# Design review: a minibinder against a Longispora NERD domain-containing protein

The starting design was a 63-residue minibinder that laid a helix, the following loop and a strand against a NERD domain-containing protein from Longispora, or possibly one domain of it. All structures and binding effects described here were computed, and none was measured in a laboratory.

Target sequence: MSAGWLERRRAAKAERSANGARQKVVDRITRLGPDWRLLDARSFGLPGSLDFLLFGPGGIFTIQVKSQGRTRVQLAGDVIQIDGKRPPYIPSARRDAKLASGALTRATGRTIPVTPVIVFVGSGQLSMQGLPKGCLVAHNRELERILATRGSFLSARSVDTLYEVAARPSTWVPVEQQRSRAA

Starting binder sequence: LKLKVKKEGDKYIFTKAPDDKSPSDEFYHMSWQYIEKDVGEDADPDDYKFSKKGNTITFEKKQ

In the binder's helix, His29 lay against target Met128 and Leu131 and hydrogen-bonded to the backbone of target Val137, while Tyr28 rested on target Glu142, Arg145 and Ile146. The binder's loop formed salt bridges to target arginines, and Phe50 in its strand covered target Arg145 and Thr149.

Every swap was made on the binder, and each variant was built from and compared with the reference, meaning the best design up to that point.

## Aspartate 25 to alanine, tyrosine 28 to proline, glutamate 41 to leucine

In a phrase, the prediction for these swaps was far worse. No reliable pose emerged. Binder Asp25 had touched target Leu136, and binder Glu41 had paired with target Arg72. Proline removed the broad ring of binder Tyr28 and may also have distorted the helix, though the three effects could not be separated.

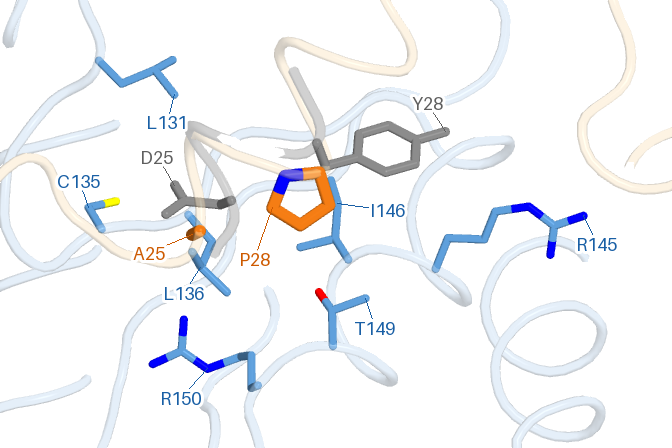
Tyrosine 28 to proline and aspartate 25 to alanine near target Leu136, Arg145 and Ile146, with old side chains gray, new ones orange and target residues blue. Each close-up shows one of several predicted models, with close polar atoms joined by dashes; only those that persist from model to model count as bonds in the text.

## Glutamate 26 to asparagine, tyrosine 48 to tryptophan, lysine 52 to glutamate

With these swaps, predicted binding fell far below the reference, and the placement became uncertain. Binder Glu26 had leaned on target Leu131, binder Lys52 on target Thr149, and the backbone of binder Tyr48 had hydrogen-bonded to target Arg145. Shorter side chains at 26 and 52 may have reached their partners less well.

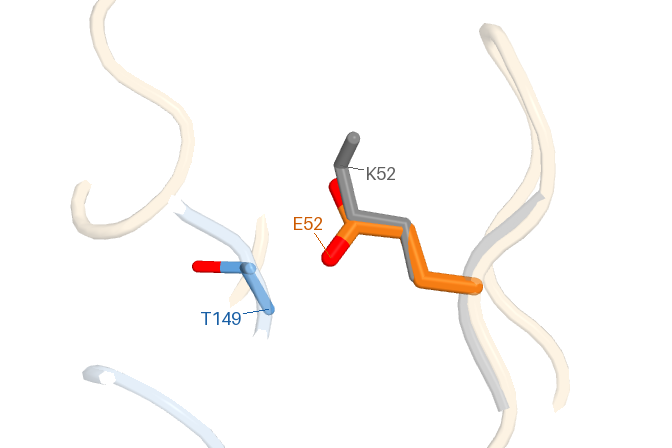
Lysine 52 to glutamate beside target Thr149, with the variant overlaid on the earlier pose.

## Glutamate 26 to isoleucine, aspartate 46 to tyrosine, tyrosine 48 to aspartate

Against the reference, this trio likely lost heavily on binding. The model found no dependable pose. Tyrosine could not replace the salt bridge from binder Asp46 to target Arg28, a plausible cost, although the binder residues contacting target Leu131 and Arg145 changed too.

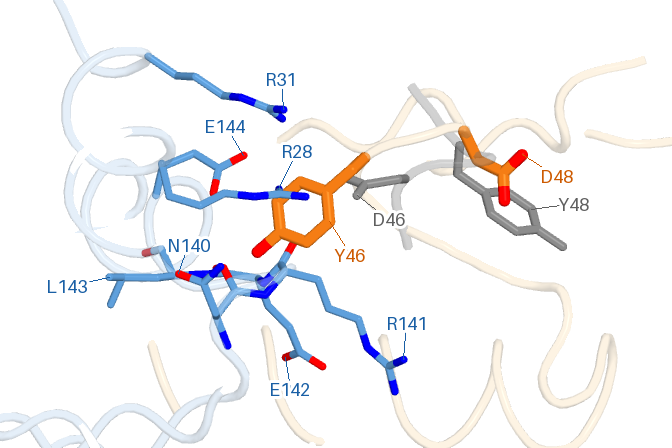
Aspartate 46 to tyrosine and tyrosine 48 to aspartate, overlaid on the earlier pose near target Arg28, Arg31 and Arg141.

## Aspartate 25 to proline, tyrosine 28 to arginine, aspartate 46 to leucine

The computed verdict on this set was much worse, with no convincing complex. Arginine at binder position 28 would have brought positive charge toward target Arg145, where a ring had rested. Leucine gave up the salt bridge to target Arg28, and proline replaced the binder's contact with target Leu136.

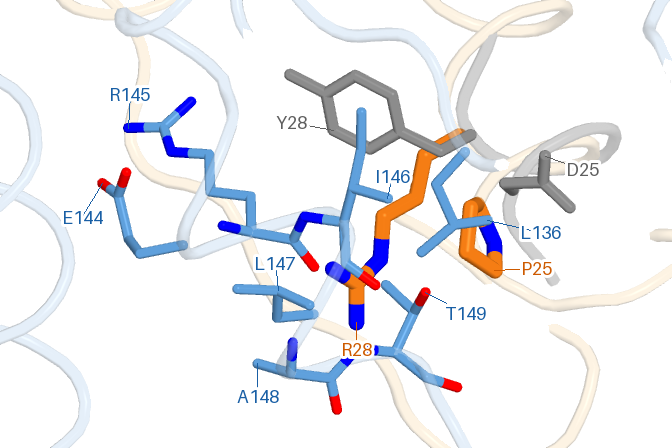
Tyrosine 28 to arginine and aspartate 25 to proline, overlaid on the earlier pose near target Leu136, Arg145 and Ile146.

## Tryptophan 32 to lysine, aspartate 46 to glutamate, phenylalanine 50 to tryptophan

Here predicted binding dropped steeply relative to the reference, and no pose could be trusted. Binder Trp32 had only grazed target Glu142. Glutamate kept the charge facing target Arg28 but lengthened the side chain, while tryptophan enlarged the ring over target Arg145 and Thr149. Poor fit was a possible cause.

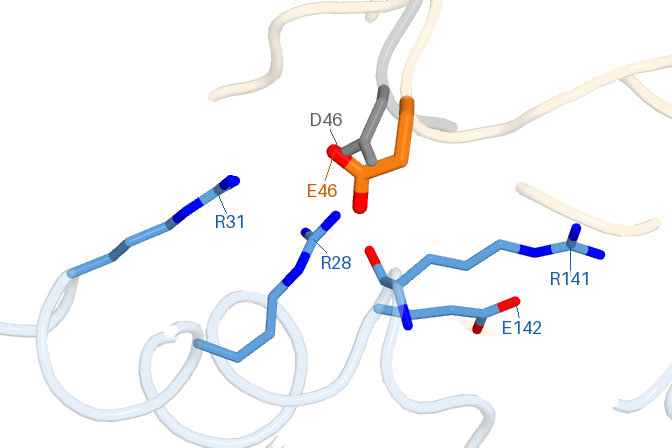
Aspartate 46 to glutamate near target Arg28 and Arg31, overlaid on the earlier pose.

## Glutamine 33 to methionine, glutamate 36 to glutamine, aspartate 42 to threonine

Against the reference, these swaps likely won on binding. Binder Gln33 had hydrogen-bonded to the backbone of target Met128, and methionine nestled against that residue instead, a reasonable nonpolar match. A faint contact with target Gln125 passed from binder position 36 to 42, and binder Asp44 gained a salt bridge to target Arg141. No single swap could be credited, and all three were carried into the new reference.

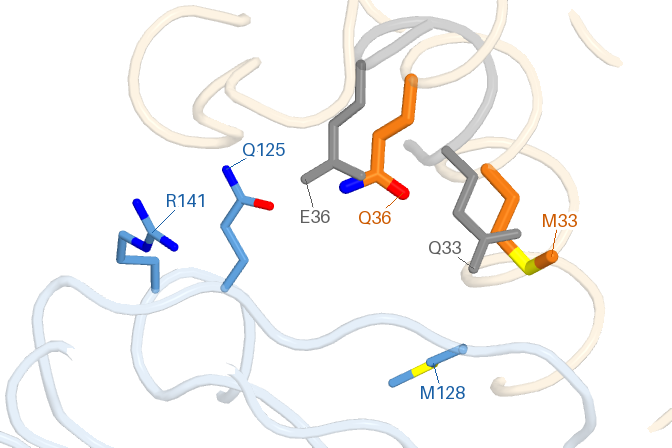
Glutamine 33 to methionine and glutamate 36 to glutamine, with target Gln125, Met128 and Arg141.

## Serine 24 to aspartate, tyrosine 48 to lysine

Put briefly, this pair was predicted to be far worse, and it had no settled pose. Binder Ser24 had fitted against target Thr149 and hydrogen-bonded to it, backbone included. Aspartate may have suited that close fit poorly, while lysine added positive charge where the binder's backbone met target Arg145.

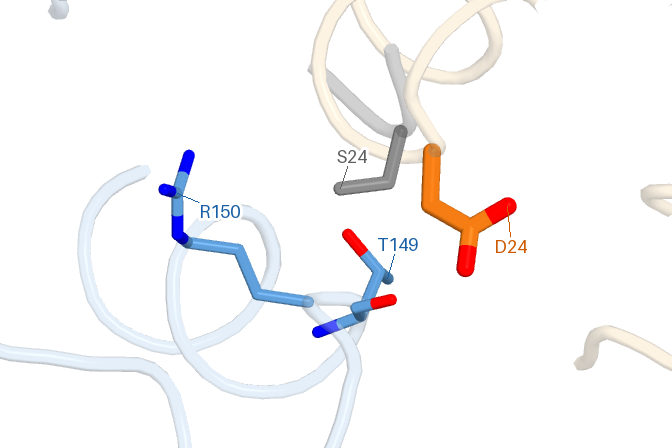
Serine 24 to aspartate beside target Thr149 and Arg150.

## Aspartate 25 to leucine, glutamate 26 to methionine, threonine 42 to asparagine

For this variant, modelled binding was sharply down from the reference, without a credible pose. Binder positions 25 and 26 had touched target Leu136 and Leu131, so nonpolar replacements looked chemically reasonable, and binder Thr42 had only brushed target Gln125. The contacts did not explain the loss.

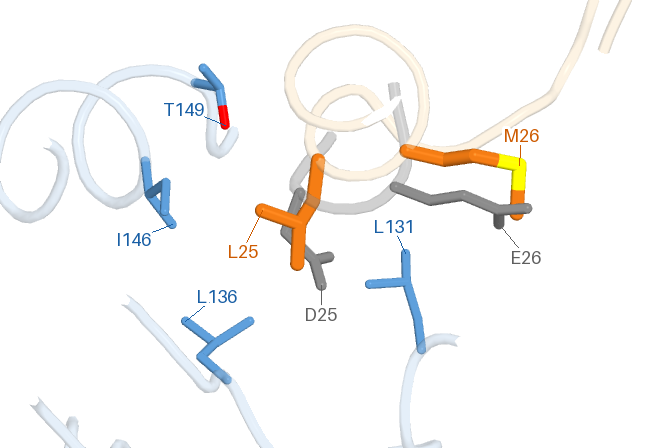
Aspartate 25 to leucine and glutamate 26 to methionine near target Leu131 and Leu136.

## Aspartate 25 to isoleucine, glutamate 26 to aspartate, tryptophan 32 to tyrosine

Compared with the reference, these swaps likely lost by a wide margin on binding. The placement was again unresolved. They shortened the reach toward target Leu131 and shrank the ring near target Glu142. Every replacement of binder Asp25 had now accompanied a lost pose, hinting at a role beyond touching target Leu136.

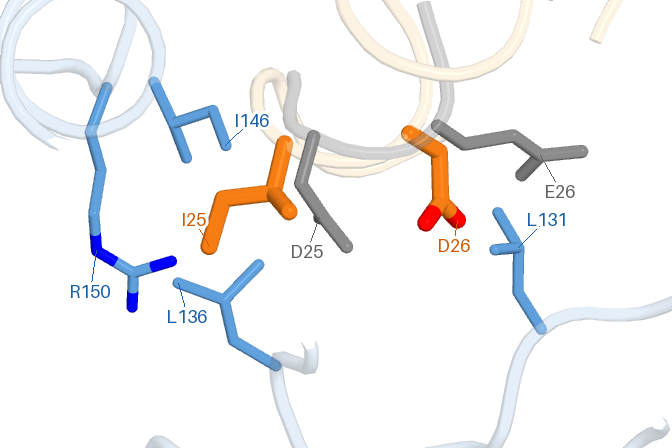
Aspartate 25 to isoleucine and glutamate 26 to aspartate, with target Leu131, Leu136 and Arg150.

## Glutamate 26 to aspartate, tyrosine 48 to methionine

In a word, the prediction for this pair was worse. The shorter binder Asp26 only skimmed target Leu131, whereas binder Met48 kept the backbone bond to target Arg145. Binder Pro45 gained contact with target Glu142, but binder Ser24 lost its hold on target Thr149. A looser seat for that end of the helix may have explained the decline.

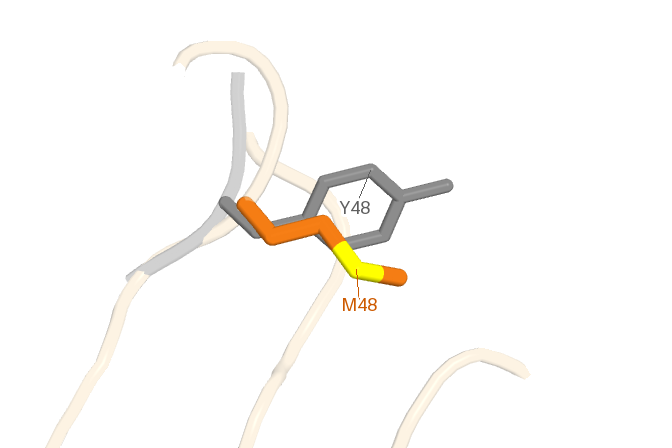
Tyrosine 48 to methionine, with no target residue near enough to draw.

## Aspartate 10 to asparagine, isoleucine 57 to methionine

With this pair, predicted binding rose above the reference. Neither binder position had made a lasting target contact, and Asn10 still made none. The longer, flexible Met57 reached target Thr149, and binder Lys62 no longer sat near the like-charged target Arg145. Either change could have helped, and both swaps joined the reference.

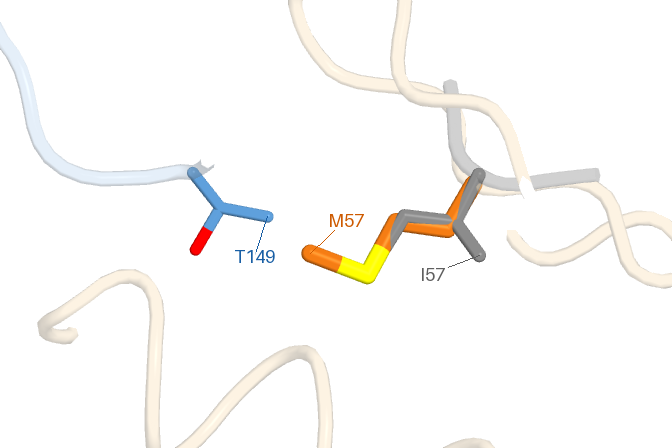
Isoleucine 57 to methionine beside target Thr149.

## Lysine 6 to glutamate, alanine 43 to leucine, tyrosine 48 to tryptophan

Against the reference, this combination likely lost on binding. Binder positions 6 and 43 had no stable target contact before or after, and binder Trp48 preserved the backbone bond to target Arg145. Binder Thr42 even gained a hydrogen bond to target Gln125, so the contacts left the result unexplained.

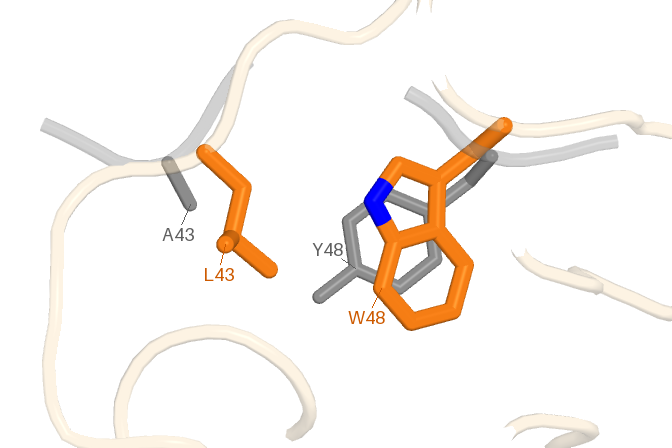
Tyrosine 48 to tryptophan and alanine 43 to leucine, with no target residue within drawing range.

## Histidine 29 to proline, aspartate 44 to glutamine, proline 45 to glutamine

Summed up, these swaps were computed to be far worse and left no reliable pose. Proline removed the histidine that had met target Met128, Leu131 and Val137, and risked kinking the helix. Binder Asp44 had paired with target Arg141, while binder Pro45 had touched that arginine and hydrogen-bonded through its backbone to target Arg145. Both helix and loop probably suffered.

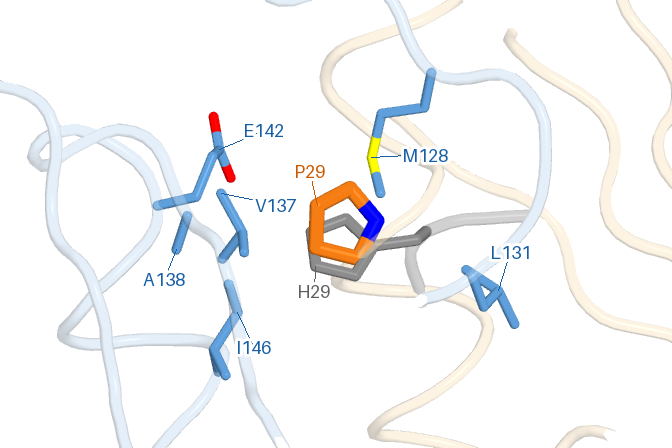
Histidine 29 to proline among target Met128, Leu131 and Val137.

## Lysine 6 to glutamate, glutamate 26 to lysine, tyrosine 48 to tryptophan

These swaps left predicted binding about level with the reference, which was retained. Binder Lys26 still lay against target Leu131, suggesting that this contact could tolerate either charge on a long side chain. Binder Glu6 made no contact, Trp48 kept its backbone bond to target Arg145, and binder Met33 slipped off target Met128.

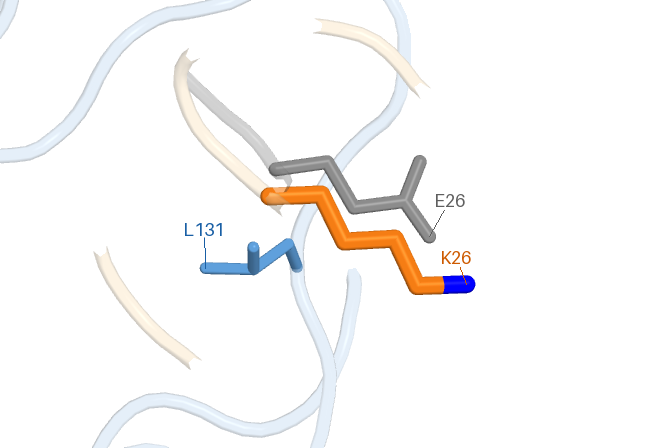
Glutamate 26 to lysine beside target Leu131.

## Serine 24 to aspartate, histidine 29 to valine, lysine 52 to glutamate

Against the reference, this set likely lost badly on binding, and no pose was well supported. Valine lacked both the reach of binder His29 toward target Met128 and Leu131 and a side-chain partner for the backbone of target Val137. The two new acids flanked target Thr149, and each had appeared in an earlier variant that lost its pose.

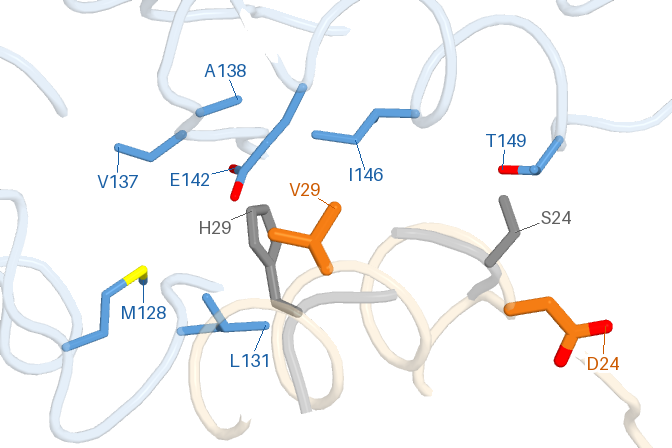
Histidine 29 to valine and serine 24 to aspartate, with target Met128, Leu131, Val137 and Thr149.

## Leucine 1 to methionine, valine 39 to alanine, alanine 43 to leucine

In a word, the prediction for this trio was better, and it became the reference. Binder positions 1 and 39 still made no steady contact, and Leu43 just grazed target Arg141. The pose shifted, however. Binder Ser24 left target Thr149, and binder Asp25 moved from target Leu136 to Ile146 and Arg150, forming a salt bridge with the arginine. The gain probably came from this reseating. Leucine 43 had also appeared in a weaker variant, so it could not be credited alone.

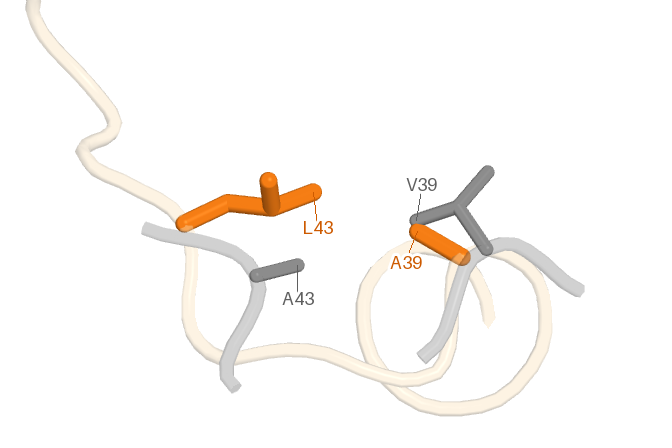
Alanine 43 to leucine and valine 39 to alanine, with no target residue close enough to show.

## The resulting design and what the target wants

That variant was the best overall, with a confidently modelled interface and far better predicted binding than the start. It carried Met1, Asn10, Met33, Gln36, Ala39, Thr42, Leu43 and Met57.

Final binder sequence: MKLKVKKEGNKYIFTKAPDDKSPSDEFYHMSWMYIQKDAGETLDPDDYKFSKKGNTMTFEKKQ

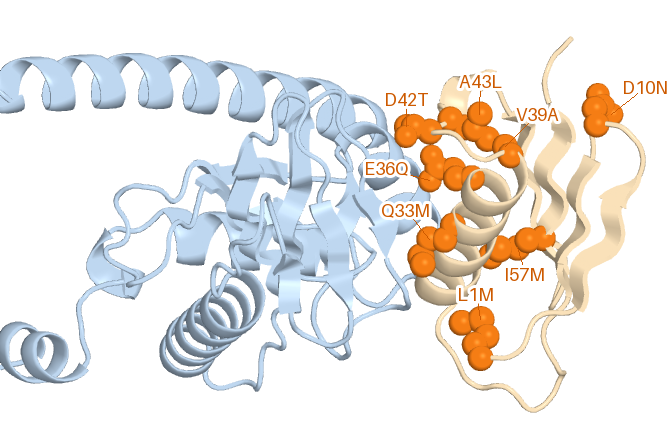
The final complex, with the target pale blue, the binder pale orange and side chains that differ from the start as orange spheres.

The predictions favored a binder helix covering the target's nonpolar residues. Binder His29 met target Met128, Leu131 and Ile146, and the ring of binder Tyr28 spanned target Arg145, Ile146 and Thr149. Methionines at binder positions 30 and 33 and a long side chain at 26 completed the cover over target Met128 and Leu131. Binder Trp32 and Gln36 engaged target Glu142, and binder Phe50 rested on target Thr149.

Around that core, the predictions favored aspartates facing target arginines: binder Asp25 with Arg150, Asp44 with Arg28, and Asp46 with Arg28 and Arg31. Target Arg145 bonded to the backbone at binder positions 45 and 48, although replacing Tyr48 never accompanied a gain. Binder Lys62 was again near that arginine, a possible repulsion left unresolved.

The predictions argued against prolines in the contact helix, acids at binder positions 24 and 52, and replacing binder Asp25, Tyr28, His29 or Asp46. Since swaps always came in groups, these remained patterns rather than isolated effects.